# Designing a minibinder against an Enterobacter tail fiber assembly protein

The target is a tail fiber assembly protein from the Enterobacter cloacae complex, or possibly one domain of it.

Target sequence: MKSFLDVKITSEVMITEGPYSGKKVIIFSDRNGNDWYEERKEWEAVVMVDPKTNIICAVERDVELLTIAPGMNLYEIKKASIPDNMVLGNYKFIDGCFTAIT

Starting binder: NERRRRMRRARELKFFVIDFFKSKGLTSDYAHRLFDFVAYFIREGEIEEGEELLKEFFSDEEAERIVSIVKEMFSLAGSPYINTDVN

Computed backbone of the complex, before any changes:
């Protein structure tokens, strides 16, 4: 199970080539400094989790649809593992599993 | 249901903005990066910072319109997060 933990905006590096030369690169990184927009290329689907509560804040079957937010943990998931009745606020993500909040 | 319709509309507004960024010459990768950063500012209530970031790329009028659309997107979602409808 791939993960992208403790999302943060870590650096802005000026683009030196192409049509955006002179503009800053926006980087959402994990605790190891990996770039989300590179890491997501290999992911099937994604869940975004508030690590303080384990509450699921977003689930996206197409990772490009994720609106990434700082302070969150991201986990790769299989599309088939997403509960049929999945609604935001009704599930936690604990130890790689969707857990309904009762 | 109404919640699902509002979330679908919020998603449409997100992609309208991303498509606008692409129409101005941004690659898909950079358009998504820019969108996420602007969304972060708006989500945090840092409207002026989000607008100023957009003005680095677009006209004052375009930047103001994009901020308005992102604010509407979050209002429709009823959440600080955008999500694809599931079943």
């Amino acid at each position: 199970m791939k993960s992208f933990l403790d999302v943060k905006i870590t650096s802005e590096v000026m683009i030196t080539e192409g049509p955006y030369s002179g503009k800053k690169v926006i980087i959402f990184s994990d605790r190891n400094g990996n770039d989300w927009y590179e890491e997501r290329k290999e992911w099937e689907a994604v869940v975004m989790v508030d690590p303080k509560t384990n509450i699921i804040c977003a689930v996206e079957r197409d990772v490009e649809l994720l609106t990434i937010a700082p302070g969150m943990n991201l986990y790769e998931i299989k599309k088939a593992s997403i509960p049929d009745n999945m609604v935001l606020g009704n599930y936690k993500f604990i130890d790689g599993c969707f857990t309904a909040i009762t | 249901n109404e919640r699902r319709r509002r979330m679908r509309r919020a998603r449409e507004l997100k992609f309208f903005v991303i498509d606008f960024f692409k129409s101005k010459g941004l690659t898909s990768d950079y358009a998504h990066r820019l969108f996420d950063f602007v969304a972060y500012f708006i989500r945090e209530g840092e409207i002026e910072e989000g607008e100023e970031l957009l003005k680095e790329f677009f006209s004052d009028e375009e930047a103001e319109r994009i901020v308005s659309i992102v604010k509407e997107m979050f209002s429709l979602a009823g959440s600080p997060y955008i999500n694809t409808d599931v079943n």

All structures and outcomes here come from computational prediction, and none is measured in an assay.

## The first helix and the start of the second

The first step mutates binder Arg3 to Tyr, and the modeled complex is stabilized. Arg3, in helix 1, only grazes target Val87 and Leu88, whereas tyrosine rests against Val87 and hydrogen-bonds to the Leu88 backbone. A ring tipped with a hydroxyl probably suits this mix of greasy side chains and available backbone. The variant becomes the parent, the design that further mutations are made on and compared with.

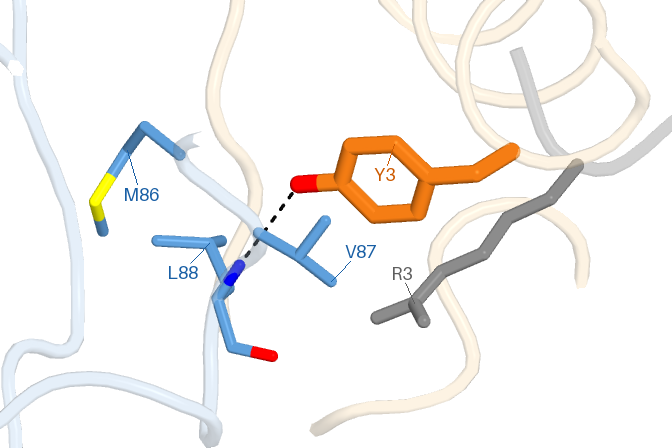
Binder Arg3 to Tyr beside target Met86, Val87 and Leu88, with the old side chain gray, the new one orange and target residues blue. Only one of the repeated predictions is pictured each time, with dashes for its possible hydrogen bonds; the text goes by what most predictions agree on, which may be fewer bonds.

Next comes Ser28 to Lys in binder helix 2, and the variant's predicted affinity is higher than the parent's. Serine has no lasting partner, while lysine reaches target Glu64 and forms a salt bridge. That charge pair apparently outweighs the loss of packing between binder Glu56 and target Lys23. Lys28 is carried forward.

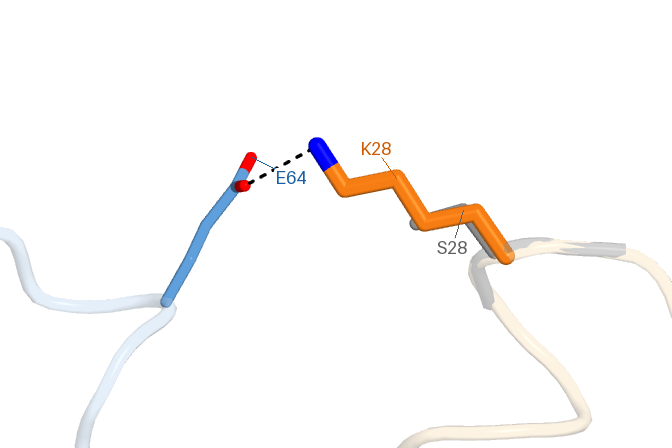
Binder Ser28 to Lys, shown with target Glu64.

## The second helix and the contacts around it

With Phe37 to Asn, the binder is predicted to grip the target far worse. The phenylalanine lies against target Ile9, Ser11 and Ile26, and asparagine keeps only Ile26, adding a hydrogen bond to its backbone. Binder Tyr30 and Arg33 also lose their hydrogen bonds to the target backbone, though some new packing appears elsewhere. A small amide likely cannot cover this mostly hydrophobic patch, and Phe37 stays.

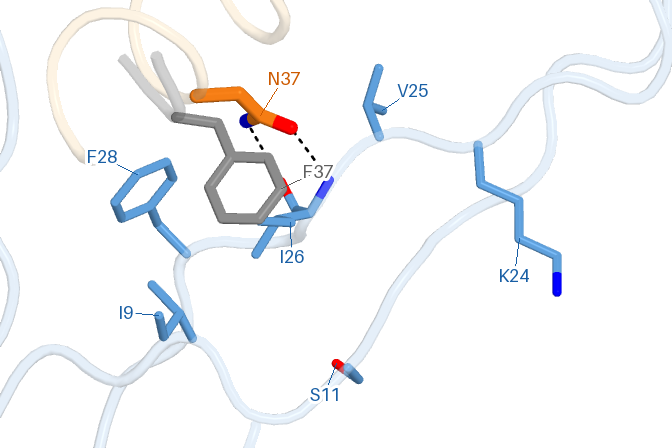
Binder Phe37 to Asn among target Ile9, Ser11, Ile26 and Phe28.

With Arg4 to Lys in helix 1 and Ile82 to Ser in the C-terminal loop, the binder is expected to underperform the parent. Position 4 gives up a faint touch on target Asp84. Ile82 brushes target Cys57, Ala58, Glu60, Thr67 and Leu88, while serine settles on Leu88 alone, and binder Thr84 loses its side-chain hydrogen bond to target Glu60. A shifted loop may be the cause, but the two mutations are not tested separately. Neither is kept.

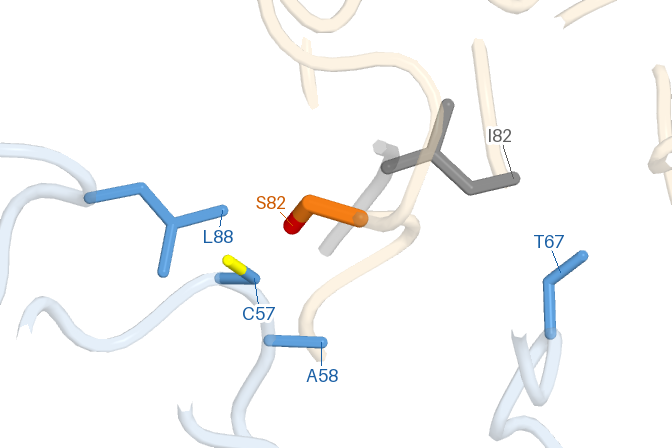
Binder Ile82 to Ser near target Cys57, Ala58, Thr67 and Leu88.

The binder is changed by Leu26 to Val, in the loop before helix 2, and predicted binding is severely impaired. Both side chains sit against target Tyr20, and no contact is lost elsewhere, so the contacts do not explain the drop. The parent keeps leucine.

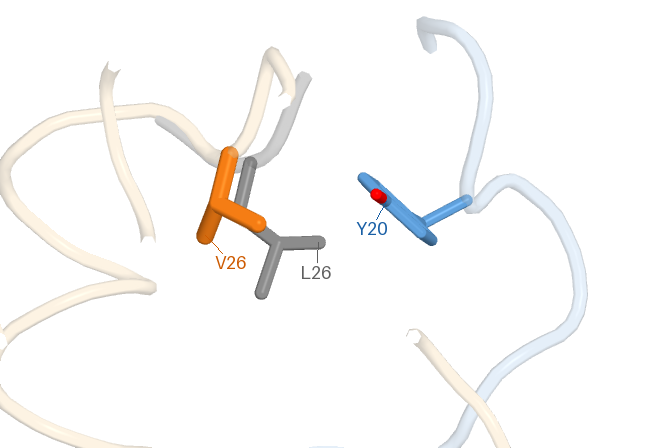
Binder Leu26 to Val next to target Tyr20.

When binder Tyr3 to Glu is modeled, the complex is strongly destabilized. The packing against target Val87 and the hydrogen bond to the Leu88 backbone both disappear, and glutamate finds nothing in their place. Tyrosine, which stays, now beats a residue of either charge, suggesting that this spot rewards an uncharged side chain that can pack.

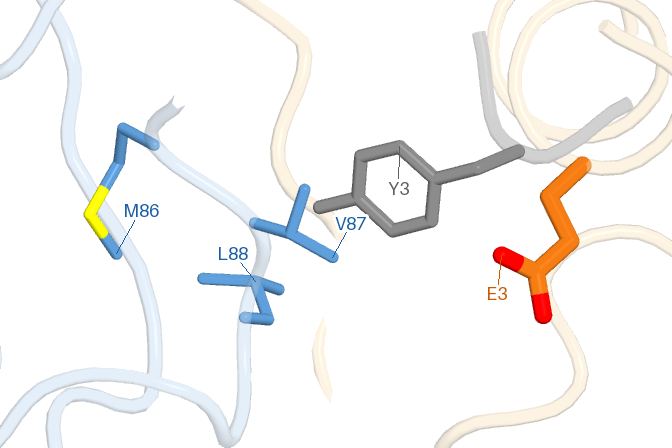
Binder Tyr3 to Glu beside target Met86, Val87 and Leu88.

The next step pairs binder Lys28 to Ser with Phe37 to Gln, and computed affinity is far lower than the parent's. Serine forfeits the salt bridge to target Glu64, and glutamine holds target Ile26 but lets go of Ile9 and Ser11. Both probably contribute, since earlier steps favor lysine over serine at 28 and phenylalanine over an amide at 37. The pair is dropped.

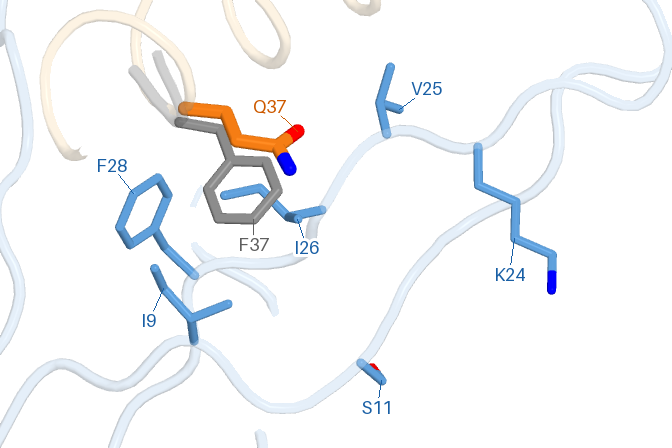
Binder Phe37 to Gln among target Ile9, Ser11, Ile26 and Phe28.

With Leu34 to Trp in helix 2, the binder's predicted grip weakens. Leucine leans on target Ile26, while tryptophan makes no consistent contact with the target, and new packing of binder Tyr30 on target Val25 does not make up the difference. The indole may be too large for the space leucine uses. Leu34 remains.

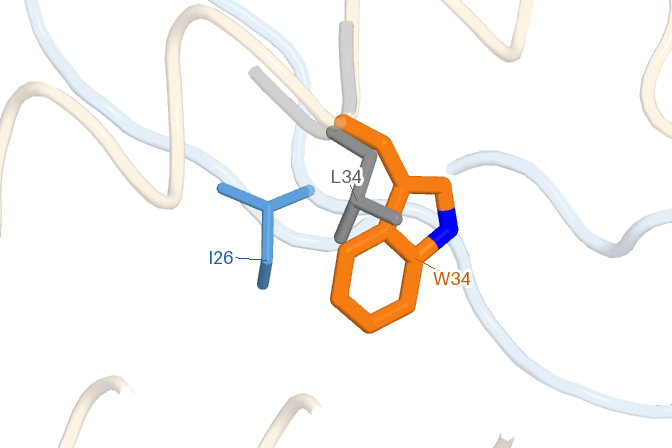
Binder Leu34 to Trp, shown with target Ile26.

## The C-terminal loop and the binding face of helix 2

With Tyr40 to His in helix 2 and Asn83 to Ser in the C-terminal loop, the binder is predicted to outperform the parent. Histidine preserves tyrosine's contacts with target Ile9 and Pro70. Serine keeps the hydrogen bond to the backbone of target Val59 and the contact with Leu88, and it also fits against Ala58. Binder Asp85 now touches target Val59, though it comes close to the like-charged Glu60, and binder Lys14 gains packing on target Leu65. The smaller serine may let the loop sit more snugly, but neither mutation can be credited alone. Both join the parent.

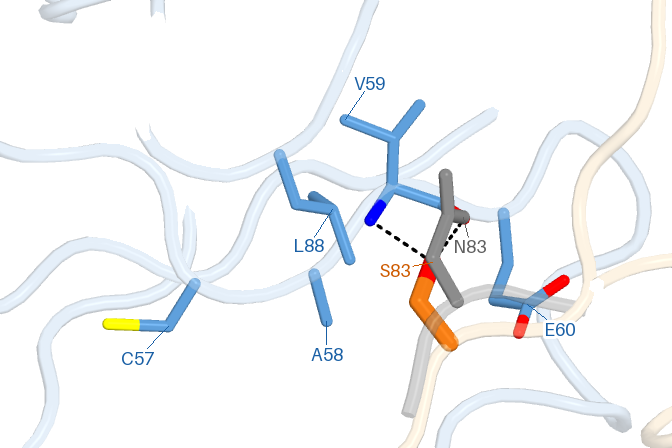
Binder Asn83 to Ser near target Ala58, Val59, Glu60 and Leu88.

The binder then takes Thr27 to Leu, just before helix 2, and Asp36 to Val, within it, and a large impairment of predicted binding follows. Leucine keeps the packing and backbone hydrogen bond with target Tyr20 but has no hydroxyl for threonine's side-chain bond. Valine still touches target Phe28, yet loses Ile68 and aspartate's hydrogen bond to Tyr37. The missing polar bonds plausibly cost more than is gained elsewhere, including a salt bridge from binder Asp29 to target Arg40. Both mutations are discarded.

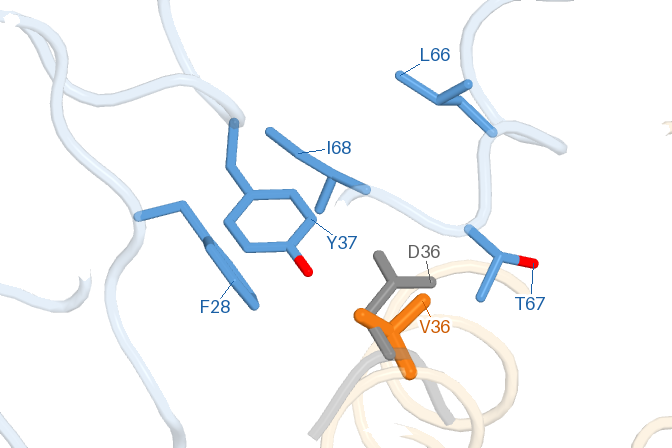
Binder Asp36 to Val among target Phe28, Tyr37 and Ile68.

Modeling binder Arg33 to Met together with Asp36 to Leu greatly destabilizes the complex. Arg33 bonds to the backbone of target Ile26, pairs with Asp35 and lies against Tyr37, while methionine offers only packing, on target Val25, Ile26 and Tyr37. Leucine touches target Phe28, Tyr37, Thr67 and Ile68 but cannot hydrogen-bond to Tyr37. Extra hydrophobic contact seems a poor trade for these directional interactions, although each mutation's share is unknown. The parent is unchanged.

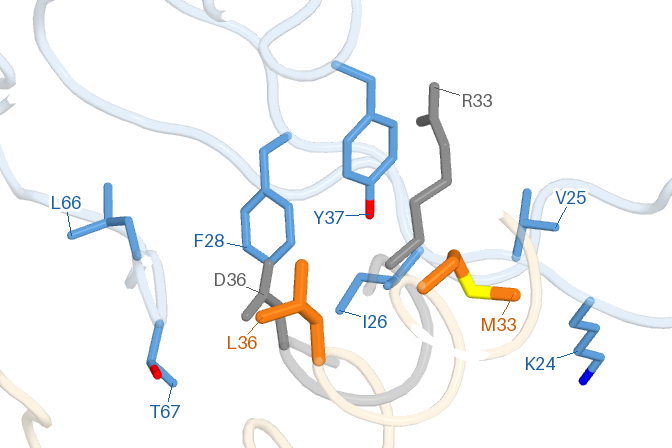
Binder Arg33 to Met and Asp36 to Leu with target Val25, Ile26, Phe28, Tyr37 and Thr67.

With Ser83 to Tyr, the binder is expected to hold the target much less well. Serine's close fit against target Ala58 and Leu88 and its bond to the Val59 backbone give way to glancing contacts. Binder Asp85 also loses its hydrogen bond to the backbone of target Arg61. The ring probably pushes the loop out of place, and it is not kept.

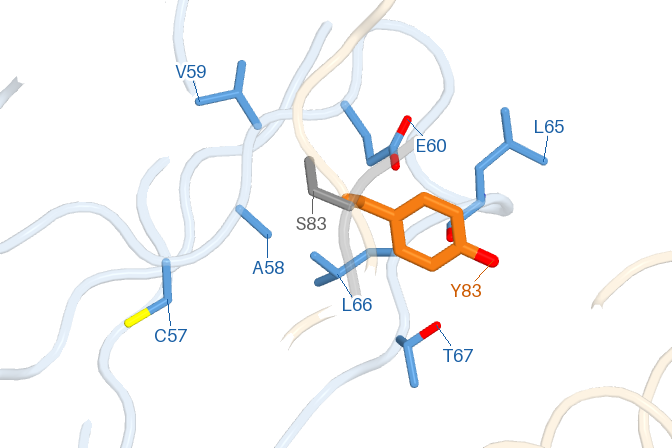
Binder Ser83 to Tyr near target Cys57, Ala58, Val59 and Glu60.

With Ser83 to Asp in place, the binder falls short of the parent in the prediction, though by less than with tyrosine. Aspartate retains target Leu88 but loses Ala58 and the Val59 backbone bond. Serine and asparagine, which both make that bond, can donate a hydrogen from their side chains, whereas a carboxylate cannot, which may be the difference. Ser83 stays.

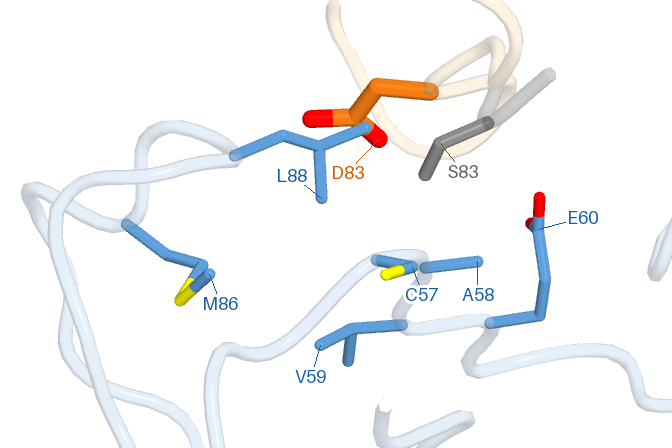
Binder Ser83 to Asp near target Ala58, Val59, Glu60 and Leu88.

The binder is changed by Asp36 to Trp and, in the C-terminal loop, Thr84 to Lys, and computed binding suffers heavily. Tryptophan spreads across target Phe28, Trp36, Tyr37, Arg40, Thr67 and Ile68 and bonds to the Leu66 backbone, but the hydrogen bond to Tyr37 is gone. Lysine loses threonine's hydrogen bonds to target Glu60 and, despite its opposite charge, forms no salt bridge there. Binder Thr27 and His32 lose bonds too, hinting that the bulky ring displaces helix 2. Either mutation could be responsible, and neither is retained.

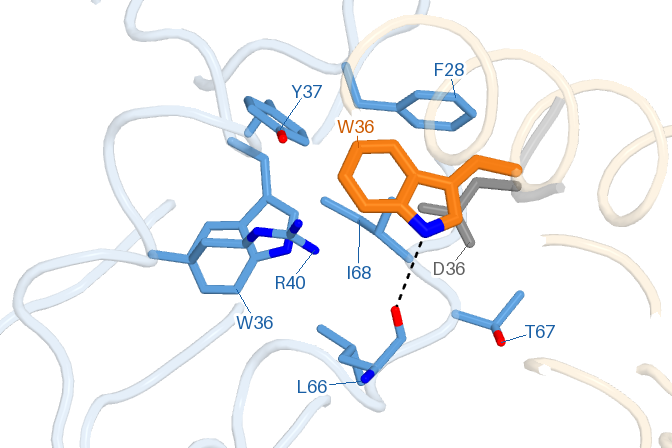
Binder Asp36 to Trp among target Phe28, Trp36, Tyr37, Arg40, Leu66 and Ile68.

For binder Arg33 to Trp alone, predicted affinity is far below the parent's. The indole lies on target Val25, Ile27 and Tyr37, but the salt bridge to Asp35 and the bond to the Ile26 backbone vanish. Binder Arg11 and Lys14 also stop packing against target Leu65. As with methionine, packing apparently cannot replace arginine's polar contacts, and Arg33 remains.

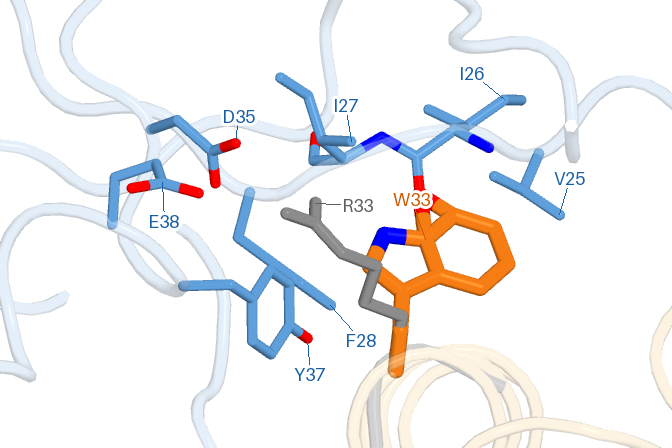
Binder Arg33 to Trp with target Val25, Ile26, Ile27, Asp35 and Tyr37.

When binder Ser83 to Phe is modeled, the complex is sharply destabilized. The ring touches more of the target than serine does, covering Ala58, Val59, Met86, Val87 and Leu88, but the hydrogen bond to the Val59 backbone is lost. Binder Lys14, Thr27 and Phe35 lose packing as well. Together with the tyrosine result, this suggests that bulk here disturbs the wider fit, and serine is kept.

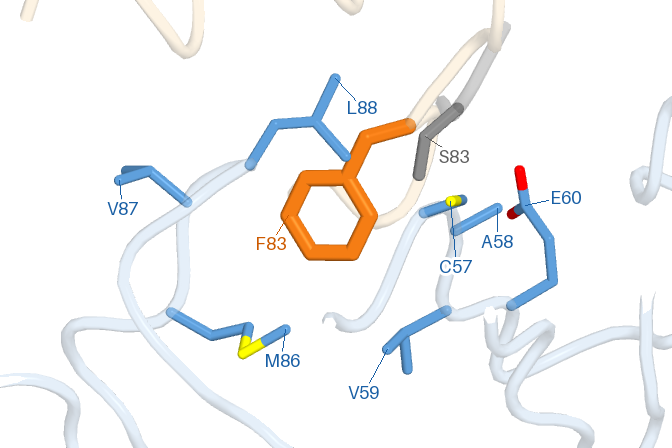
Binder Ser83 to Phe near target Ala58, Val59, Met86, Val87 and Leu88.

## The whole interface

The best design carries Arg3 to Tyr, Ser28 to Lys, Tyr40 to His and Asn83 to Ser. It is predicted to bind far better than the starting binder, and its interface is modeled with confidence.

Final binder: NEYRRRMRRARELKFFVIDFFKSKGLTKDYAHRLFDFVAHFIREGEIEEGEELLKEFFSDEEAERIVSIVKEMFSLAGSPYISTDVN

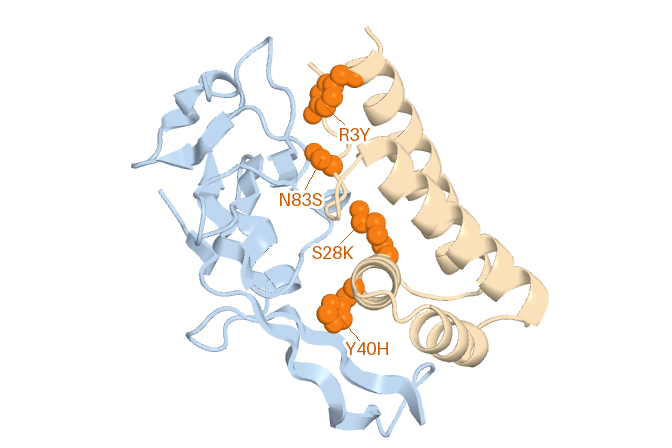
The whole final complex, with the target pale blue, the binder pale orange and side chains that differ from the start as orange spheres.

The predictions favor a helix 2 that mixes polar and hydrophobic side chains in specific places. On the polar side, binder Lys28 pairs with target Glu64, binder Arg33 engages target Asp35 and the Ile26 backbone, and binder Asp36 hydrogen-bonds to target Tyr37, although Asp36 is only ever mutated alongside another residue. For packing, binder Phe37 covers target Ile9 and Ile26, leucine is preferred to tryptophan at 34, and a ring at 40 meets target Ile9 and Pro70.

Outside that helix, the models favor binder Tyr3 against target Val87 and Leu88, and binder Leu26 rather than valine against target Tyr20. The C-terminal loop does best with a small, neutral hydrogen-bonding residue at 83, facing the backbone of target Val59. Beside it, binder Thr84 bonds to target Glu60, and binder Tyr81, which is never varied, rests on target Met48, Cys57, Ala69 and Met72.

The predictions argue against a charge at binder position 3, an amide at 37, an aromatic ring or aspartate at 83, and hydrophobic replacements at 33 and 36. Against this target, variants that touch more residues at the cost of a hydrogen bond or salt bridge are repeatedly predicted to bind worse.